Mutations in a minibinder against YbeY

The target is endoribonuclease YbeY from Betaproteobacteria.

Target sequence: MSSNSKLLIDIQTASPAIEAALKKIASSALIKKWIKAATPLSGLLTLRFVNSTEGKKLNAAFRKKHYATNVLTFPYEHSKSALSADIIFCLPVIRKEAKEQGKTVKAHLAHLIVHGCLHAQGFDHEHEKETKKMEKLEVALLKKLGFTDPYLTTQ

Starting binder sequence: ETLRERIRNGAEYMLRYLREARAGGATPDEIRFGKMFAYLLYRLVRDEIPSSDLSEAEKREELRKLRAMFKVGEKNLEALFDFADRVREAFQ

Backbone model:
Amino acid sequence: MSSNSKLLIDIQTASPAIEAALKKIASSALIKKWIKAATPLSGLLTLRFVNSTEGKKLNAAFRKKHYATNVLTFPYEHSKSALSADIIFCLPVIRKEAKEQGKTVKAHLAHLIVHGCLHAQGFDHEHEKETKKMEKLEVALLKKLGFTDPYLTTQ
Amino acid sequence: ETLRERIRNGAEYMLRYLREARAGGATPDEIRFGKMFAYLLYRLVRDEIPSSDLSEAEKREELRKLRAMFKVGEKNLEALFDFADRVREAFQ
Repeated sequence: MSSNSKLLIDIQTASPAIEAALKKIASSALIKKWIKAATPLSGLLTLRFVNSTEGKKLNAAFRKKHYATNVLTFPYEHSKSALSADIIFCLPVIRKEAKEQGKTVKAHLAHLIVHGCLHAQGFDHEHEKETKKMEKLEVALLKKLGFTDPYLTTQ
Repeated sequence: ETLRERIRNGAEYMLRYLREARAGGATPDEIRFGKMFAYLLYRLVRDEIPSSDLSEAEKREELRKLRAMFKVGEKNLEALFDFADRVREAFQ
């Protein structure tokens, strides 16, 4: 194994249908670019794109309040040199939300990937101050990636 | 539902899930879900320890034991079983 600190990224899809839908939104290379921009740590991130069934299994045991239906983040370890996390994306929910919010699916997905990566690193939004700090960082990262502020409301 | 009840119920659910997964061949997806359940259960137990009647030194030791036990539970199906079963035993 190389001695250099690196972020290993594993992108998984639960089915060929999800894989095809994801490829229409963004290439694996583009998704990795977004992840690397948001994640300046070494370790392993696994991003798994699923339909809603997988997310529902996780909520059945532990109450739904603690998990977003579009993105579920499992930050097993998030020290500077040993990031280890799984991030689960429910692609059908993400597409529905993008349509409802008047966003491209690509822009919405990019936002949720950045959001999930920050959660994987231990960012939290238990309190309003932490939420605003996290949102400001998301906006800055998305701007560098060529996306508008996802929290702006248009009439 | 109290935090202790949530922990007990979560451990029982995880054990049932793991038994079904093993019977079905324990696919990589099922092992991944087992890891996710272990993390969620770990979080509930971690949050219960500070509210316990233990001394601060005892709380630190319990958190250390929990983290060590959780790392073992991530490695394979049987380790996940061991983790869930030990939590269930502790929170009967």

All structures and effects on binding here are computed predictions that no experiment has tested.

1. Would ordering G10A+R32D give us a better binder? No, it is predicted to be far worse, with no reliable binding pose. Binder G10, in helix 1, only grazes target A61 and F62. Binder R32, in helix 2, hydrogen-bonds to target Q12 and lies against the similarly charged R48. Aspartate might suit that positive neighbor, but it is much shorter, and target D86 could repel it. Either mutation may be responsible.

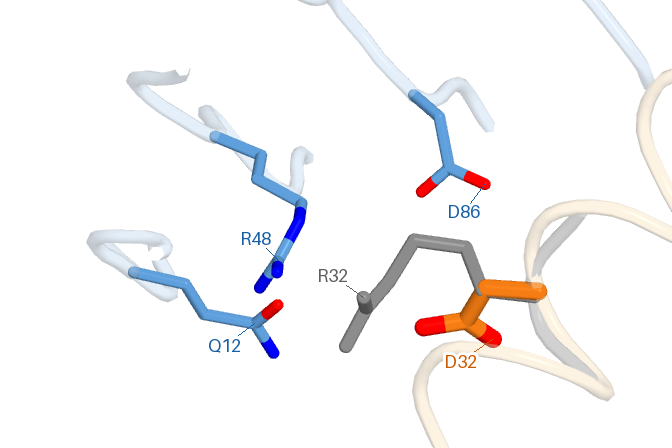
R32D laid onto the earlier design's pose, with the old side chain gray, the new one orange and target Q12, R48 and D86 blue. Only one of the repeated predictions is pictured each time, with dashes for its possible hydrogen bonds; the description keeps to bonds found in a majority of the models.

2. What does L40M+R67I do to binding strength? Predicted strength falls sharply, and the binder cannot be placed with confidence. Binder L40, in helix 2, rests on target F62 and F74, while binder R67, in helix 3, has no stable partner. Methionine stays hydrophobic and isoleucine removes a charge, but the starting contacts do not explain so large a loss.

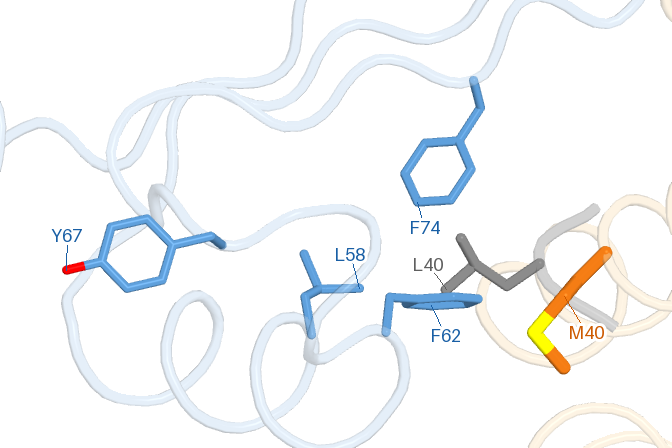
L40M with target L58, F62, Y67 and F74.

3. Is the binder improved by D29E+R67I? It appears not; predicted binding is far worse, and the pose is uncertain. Binder D29, in helix 2, forms a salt bridge with target R48, and glutamate keeps the charge while adding length. R67I is common to this variant and the previous one, which makes it a suspect without isolating it.

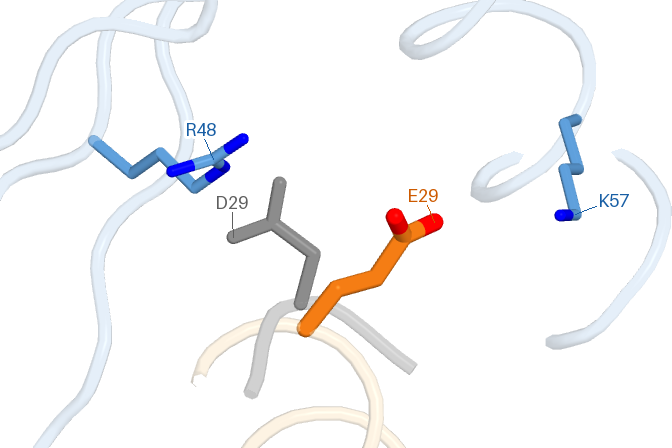
D29E with target R48 and K57.

4. Would F33R+L40V make a better binder? No, a much worse one is expected, with no convincing pose. Binder F33, in helix 2, lies against target E54, K57 and L58. Arginine could pair with E54, but it probably suits the positive K57 and nonpolar L58 poorly. Valine at binder position 40 is shorter than leucine and less favorable in a helix, which may add to the damage.

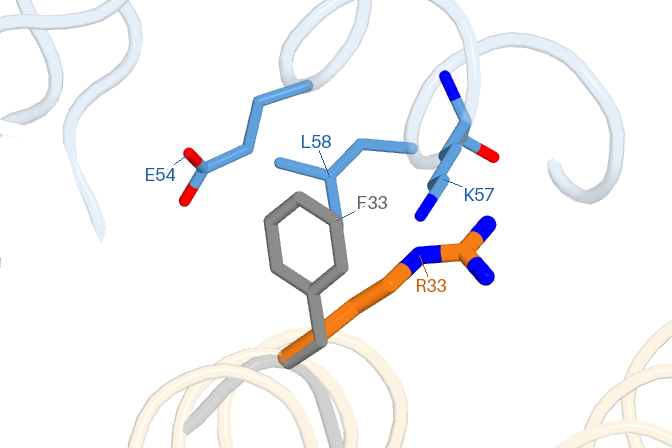
F33R laid onto the earlier design's pose, with target E54, K57 and L58.

5. How does R6Q+F33M affect binding strength? Computed strength decreases, and no dependable pose emerges. Binder R6, in helix 1, only brushes target F62 and R63, and glutamine shortens it and removes its charge. F33M replaces the ring against target L58 with a flexible chain. The contacts cannot tell us which matters more.

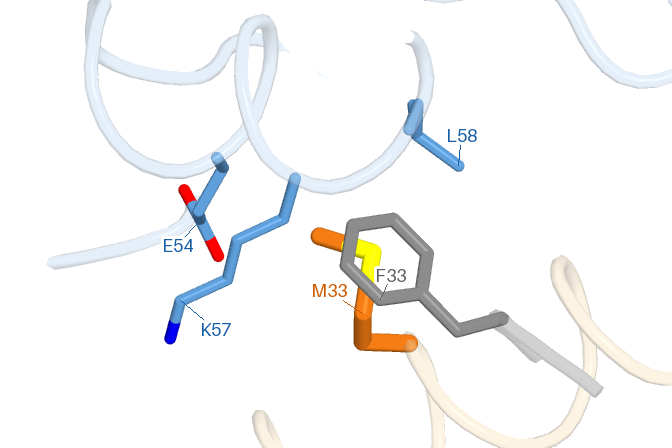
F33M with target E54, K57 and L58.

6. Does F33M+F37M improve the binder? It appears so; predicted binding is better, and this variant becomes the running best. In helix 2, binder M33 keeps target E54 and L58 but leaves K57, while binder M37 keeps target F62 but leaves L58. Binder R6 gains a hydrogen bond to the target F62 backbone and contact with K64, binder Y13 reaches target F62, and binder M36 leaves target D86. Flexible methionines may let helix 1 settle closer. F33M also appeared in a losing variant, so its value may depend on its partner.

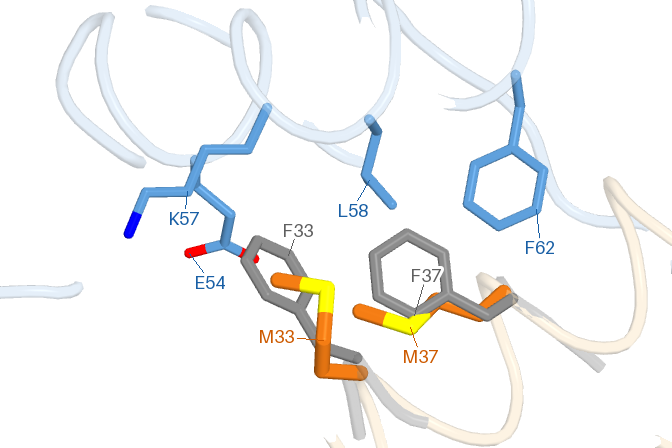
F33M+F37M with target E54, K57, L58 and F62.

7. Would ordering R32M+R67N get us a better binder? No, the prediction is a worse one. In the running best, binder R32 forms a salt bridge with target D86, and binder R67 with target E77. Binder M32 lies against target T46, R48 and D86 but has no charge to offer, and binder N67 makes no lasting contact. These target acids seem to want positive partners.

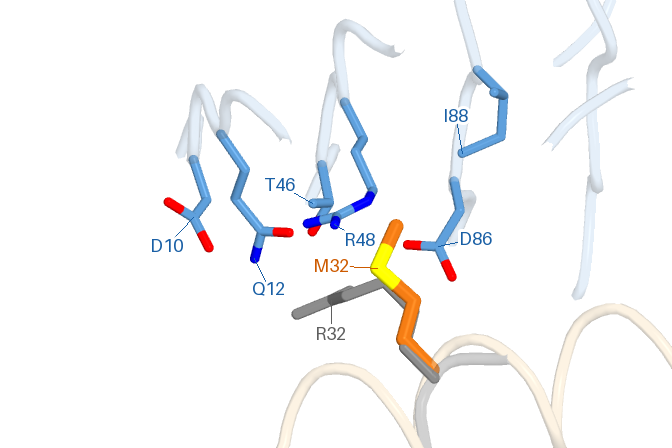
R32M with target T46, R48, D86 and their neighbors.

8. What is the impact of R32V+Y39F? Modeled binding strength drops steeply. Binder V32 loses the bridge to target D86 and hardly reaches the surface. Binder F39, in helix 2, retains tyrosine's contacts with target F74, P75 and Y76. Some packing is gained elsewhere, but binder R6 loses its hydrogen bond and binder M36 leaves target L58. The short, uncharged valine is the likelier cause, though the missing hydroxyl may contribute.

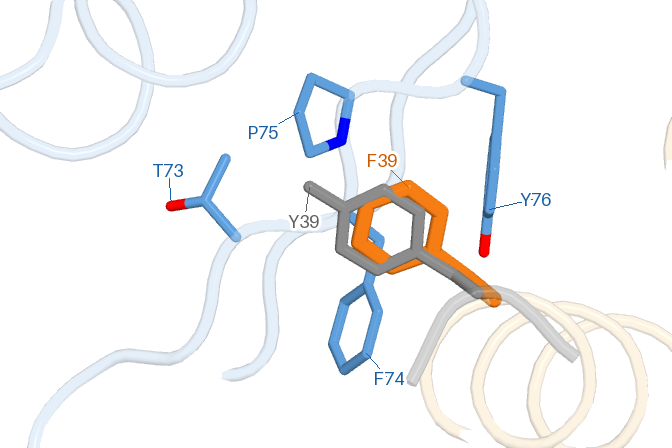
Y39F with target T73, F74, P75 and Y76.

9. Is Y13D+Y39L an improvement? It appears not; computed binding is far weaker, with no trustworthy pose. Binder Y13, in helix 1, covers target A61 and F62, and binder Y39 covers target F74, P75 and Y76. Aspartate would bring a charge to a nonpolar patch, and leucine lacks a broad, flat ring, so both changes could be costly.

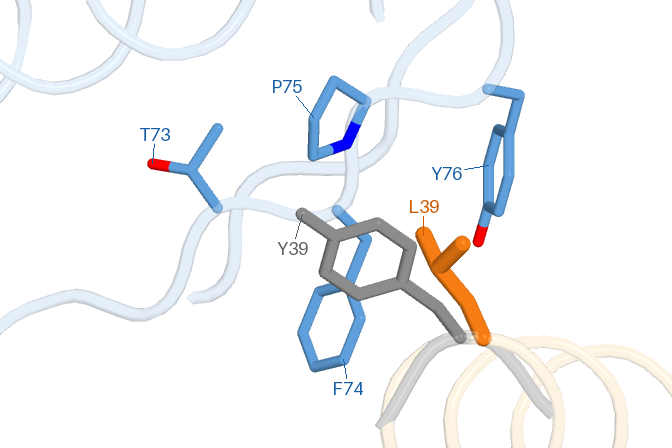
Y39L with target T73, F74, P75 and Y76.

10. Would R6M+L40M give us a better binder? No, it is predicted to be about equivalent, so neither mutation is kept. Binder M6 gives up the hydrogen bond to target F62 but lies along R63 and K64. Binder M40 keeps leucine's contacts with target L58, F62 and F74 and adds R63. Methionine seems tolerated at both sites, unless opposing effects cancel, which casts further suspicion on R67I in variant 2.

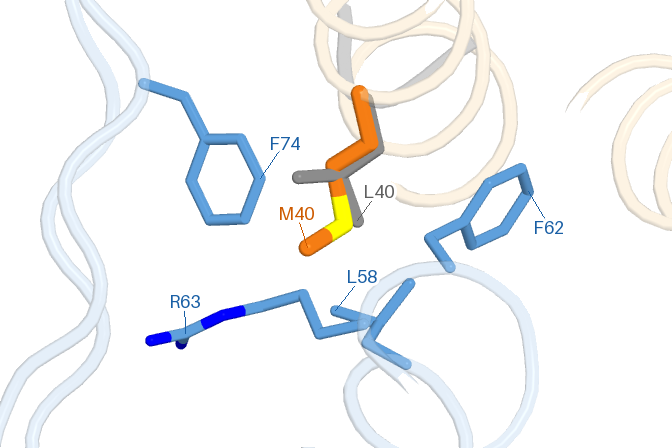
L40M with target L58, F62, R63 and F74.

11. What happens to binding strength with Y13F+M37F? It is predicted to decrease. Without the hydroxyl, binder F13 holds target A61 but loses F62. Binder F37 meets target F62 as methionine did, yet binder R6 leaves target K64 and binder L40 leaves target L58. A rigid ring at position 37 may disturb its neighbors' fit, although Y13F could share the blame.

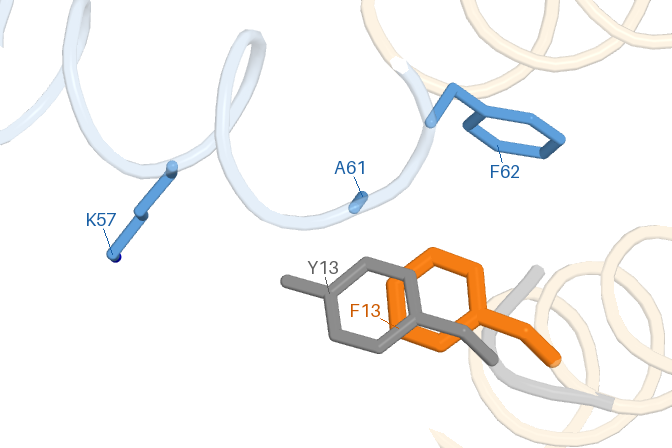
Y13F with target K57, A61 and F62.

12. Is the binder improved by Y39W+R43E? It appears so; modeled binding strengthens, and both mutations join the running best. Binder W39 spreads a larger ring over the same target F74, P75 and Y76. Binder R43, in helix 2, had no regular partner, whereas E43 forms a salt bridge with target R63. Binder M37 also replaces M36 against target L58. The broader ring and the complementary charge are both plausible sources of the gain.

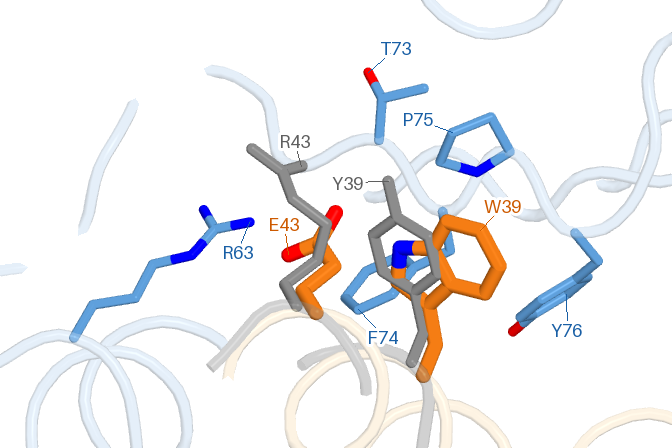
Y39W+R43E with target R63, T73, F74, P75 and Y76.

13. Would ordering L40H+F70L yield a better binder? No, a far worse one is predicted. Binder H40 hydrogen-bonds to the target F62 backbone and touches F62 and K64, but abandons target L58 and F74. Binder L70, in helix 3, loses phenylalanine's contact with target Y76. The binder shifts, and its Y13 comes off target A61 and F62. A polar ring probably fits poorly in the hydrophobic center, though F70L may also matter.

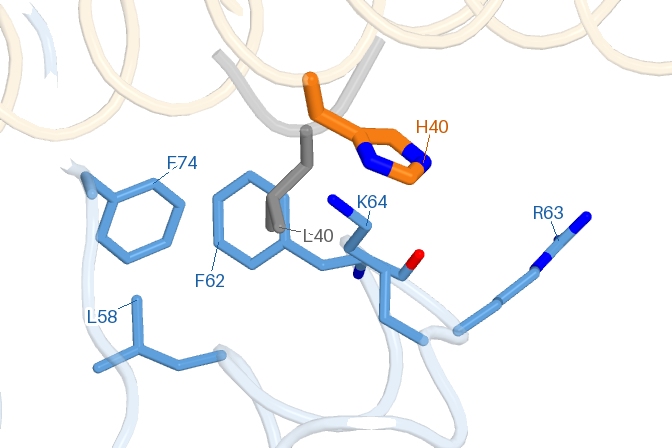
L40H with target L58, F62, R63, K64 and F74.

14. How does R32I+R67K change binding strength? Expected strength decreases. Binder I32 loses the bridge to target D86 and only skims the surface. Binder R67 had both bridged to target E77 and hydrogen-bonded to the target Y76 backbone, whereas K67 merely grazes that tyrosine. Charge alone does not preserve those contacts here, perhaps because lysine lacks arginine's reach and broad hydrogen-bonding head.

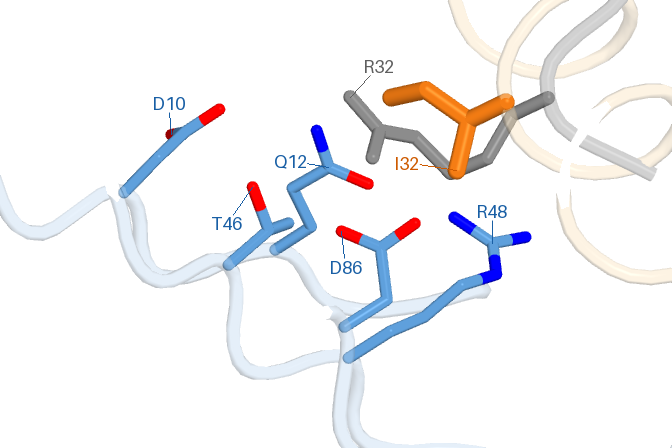
R32I with target D10, Q12, T46, R48 and D86.

15. Does R32E+W39Y improve the binder? It appears not; predicted binding worsens greatly. Binder E32 sets a negative charge against target D86, where arginine made a salt bridge, and binder R67 loses its bridge to target E77. Binder Y39 still covers target F74, P75 and Y76 and served in an earlier running best, so repulsion at position 32 is the more likely explanation.

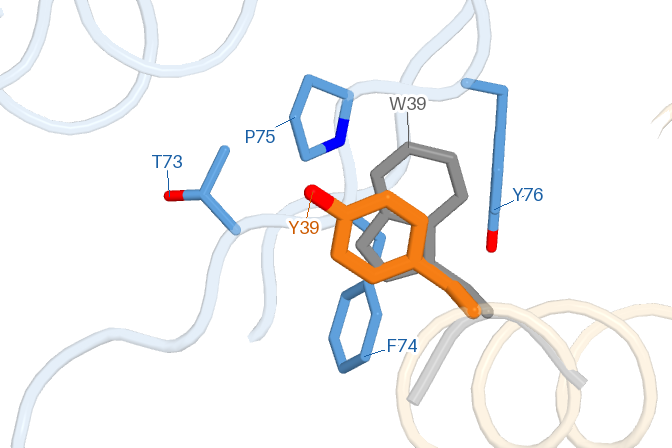
W39Y with target T73, F74, P75 and Y76.

16. Would G10Y+R67N make a better binder? No, it is computed to be much worse. Binder G10 only just meets target F62. Tyrosine there reaches target A61, but binder Y13 loses target F62, and binder M37 loses target L58 and F62, which suggests crowding. Binder N67 also forfeits arginine's bonds to target Y76 and E77, so the cost may be shared.

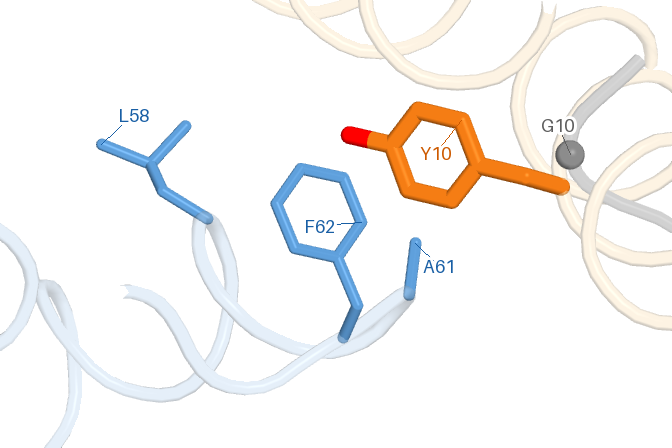
G10Y with target L58, A61 and F62.

17. What is the effect of R6G+E43Q on binding strength? Predicted strength falls a long way. Binder G6 loses the hydrogen bond to target F62 and the contact with K64, and glycine may loosen helix 1. Neutral binder Q43 loses the bridge to target R63. Binder M37 also leaves target L58, and binder R67 loses its bridge to target E77, so the disturbance seems to spread across the interface.

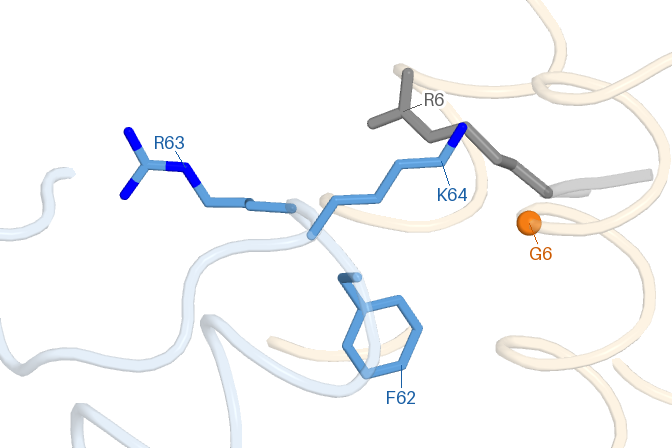
R6G with target F62, R63 and K64.

The best design overall is variant 12, which carries F33M+F37M+Y39W+R43E and is predicted to bind far better than the start, with a confidently modeled interface.

Final binder sequence: ETLRERIRNGAEYMLRYLREARAGGATPDEIRMGKMMAWLLYELVRDEIPSSDLSEAEKREELRKLRAMFKVGEKNLEALFDFADRVREAFQ

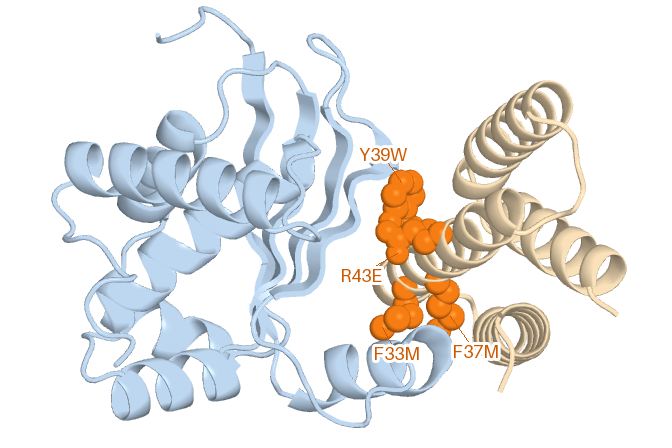
The whole final complex, with the target pale blue, the binder pale orange and the side chains that differ from the start as orange spheres.

What, then, does this target want from a binder? The predictions favor a hydrophobic face on helix 2, with binder M33, M36, M37, L40 and L44 covering target L58, F62, F74 and I88. Methionines at positions 33 and 37 are favored as a pair over phenylalanines, and position 40 appears to accept leucine or methionine. Aromatic side chains flank this center: binder Y13 on target A61 and F62, binder W39 on target F74, P75 and Y76, and binder F70 on target Y76.

Around the edge, the predictions favor complementary charges: binder D29 with target R48, binder R32 with target D86, binder E43 with target R63, and binder R67 and K71 with target E77. Binder position 6 seems to need a long side chain that reaches target K64.

The changes to avoid are replacing binder R32 or R67, adding bulk at position 10, removing the side chain at position 6, and putting charged or strongly polar residues at positions 13, 33 or 40. Because every variant carries paired mutations, each of these single-position preferences remains an inference.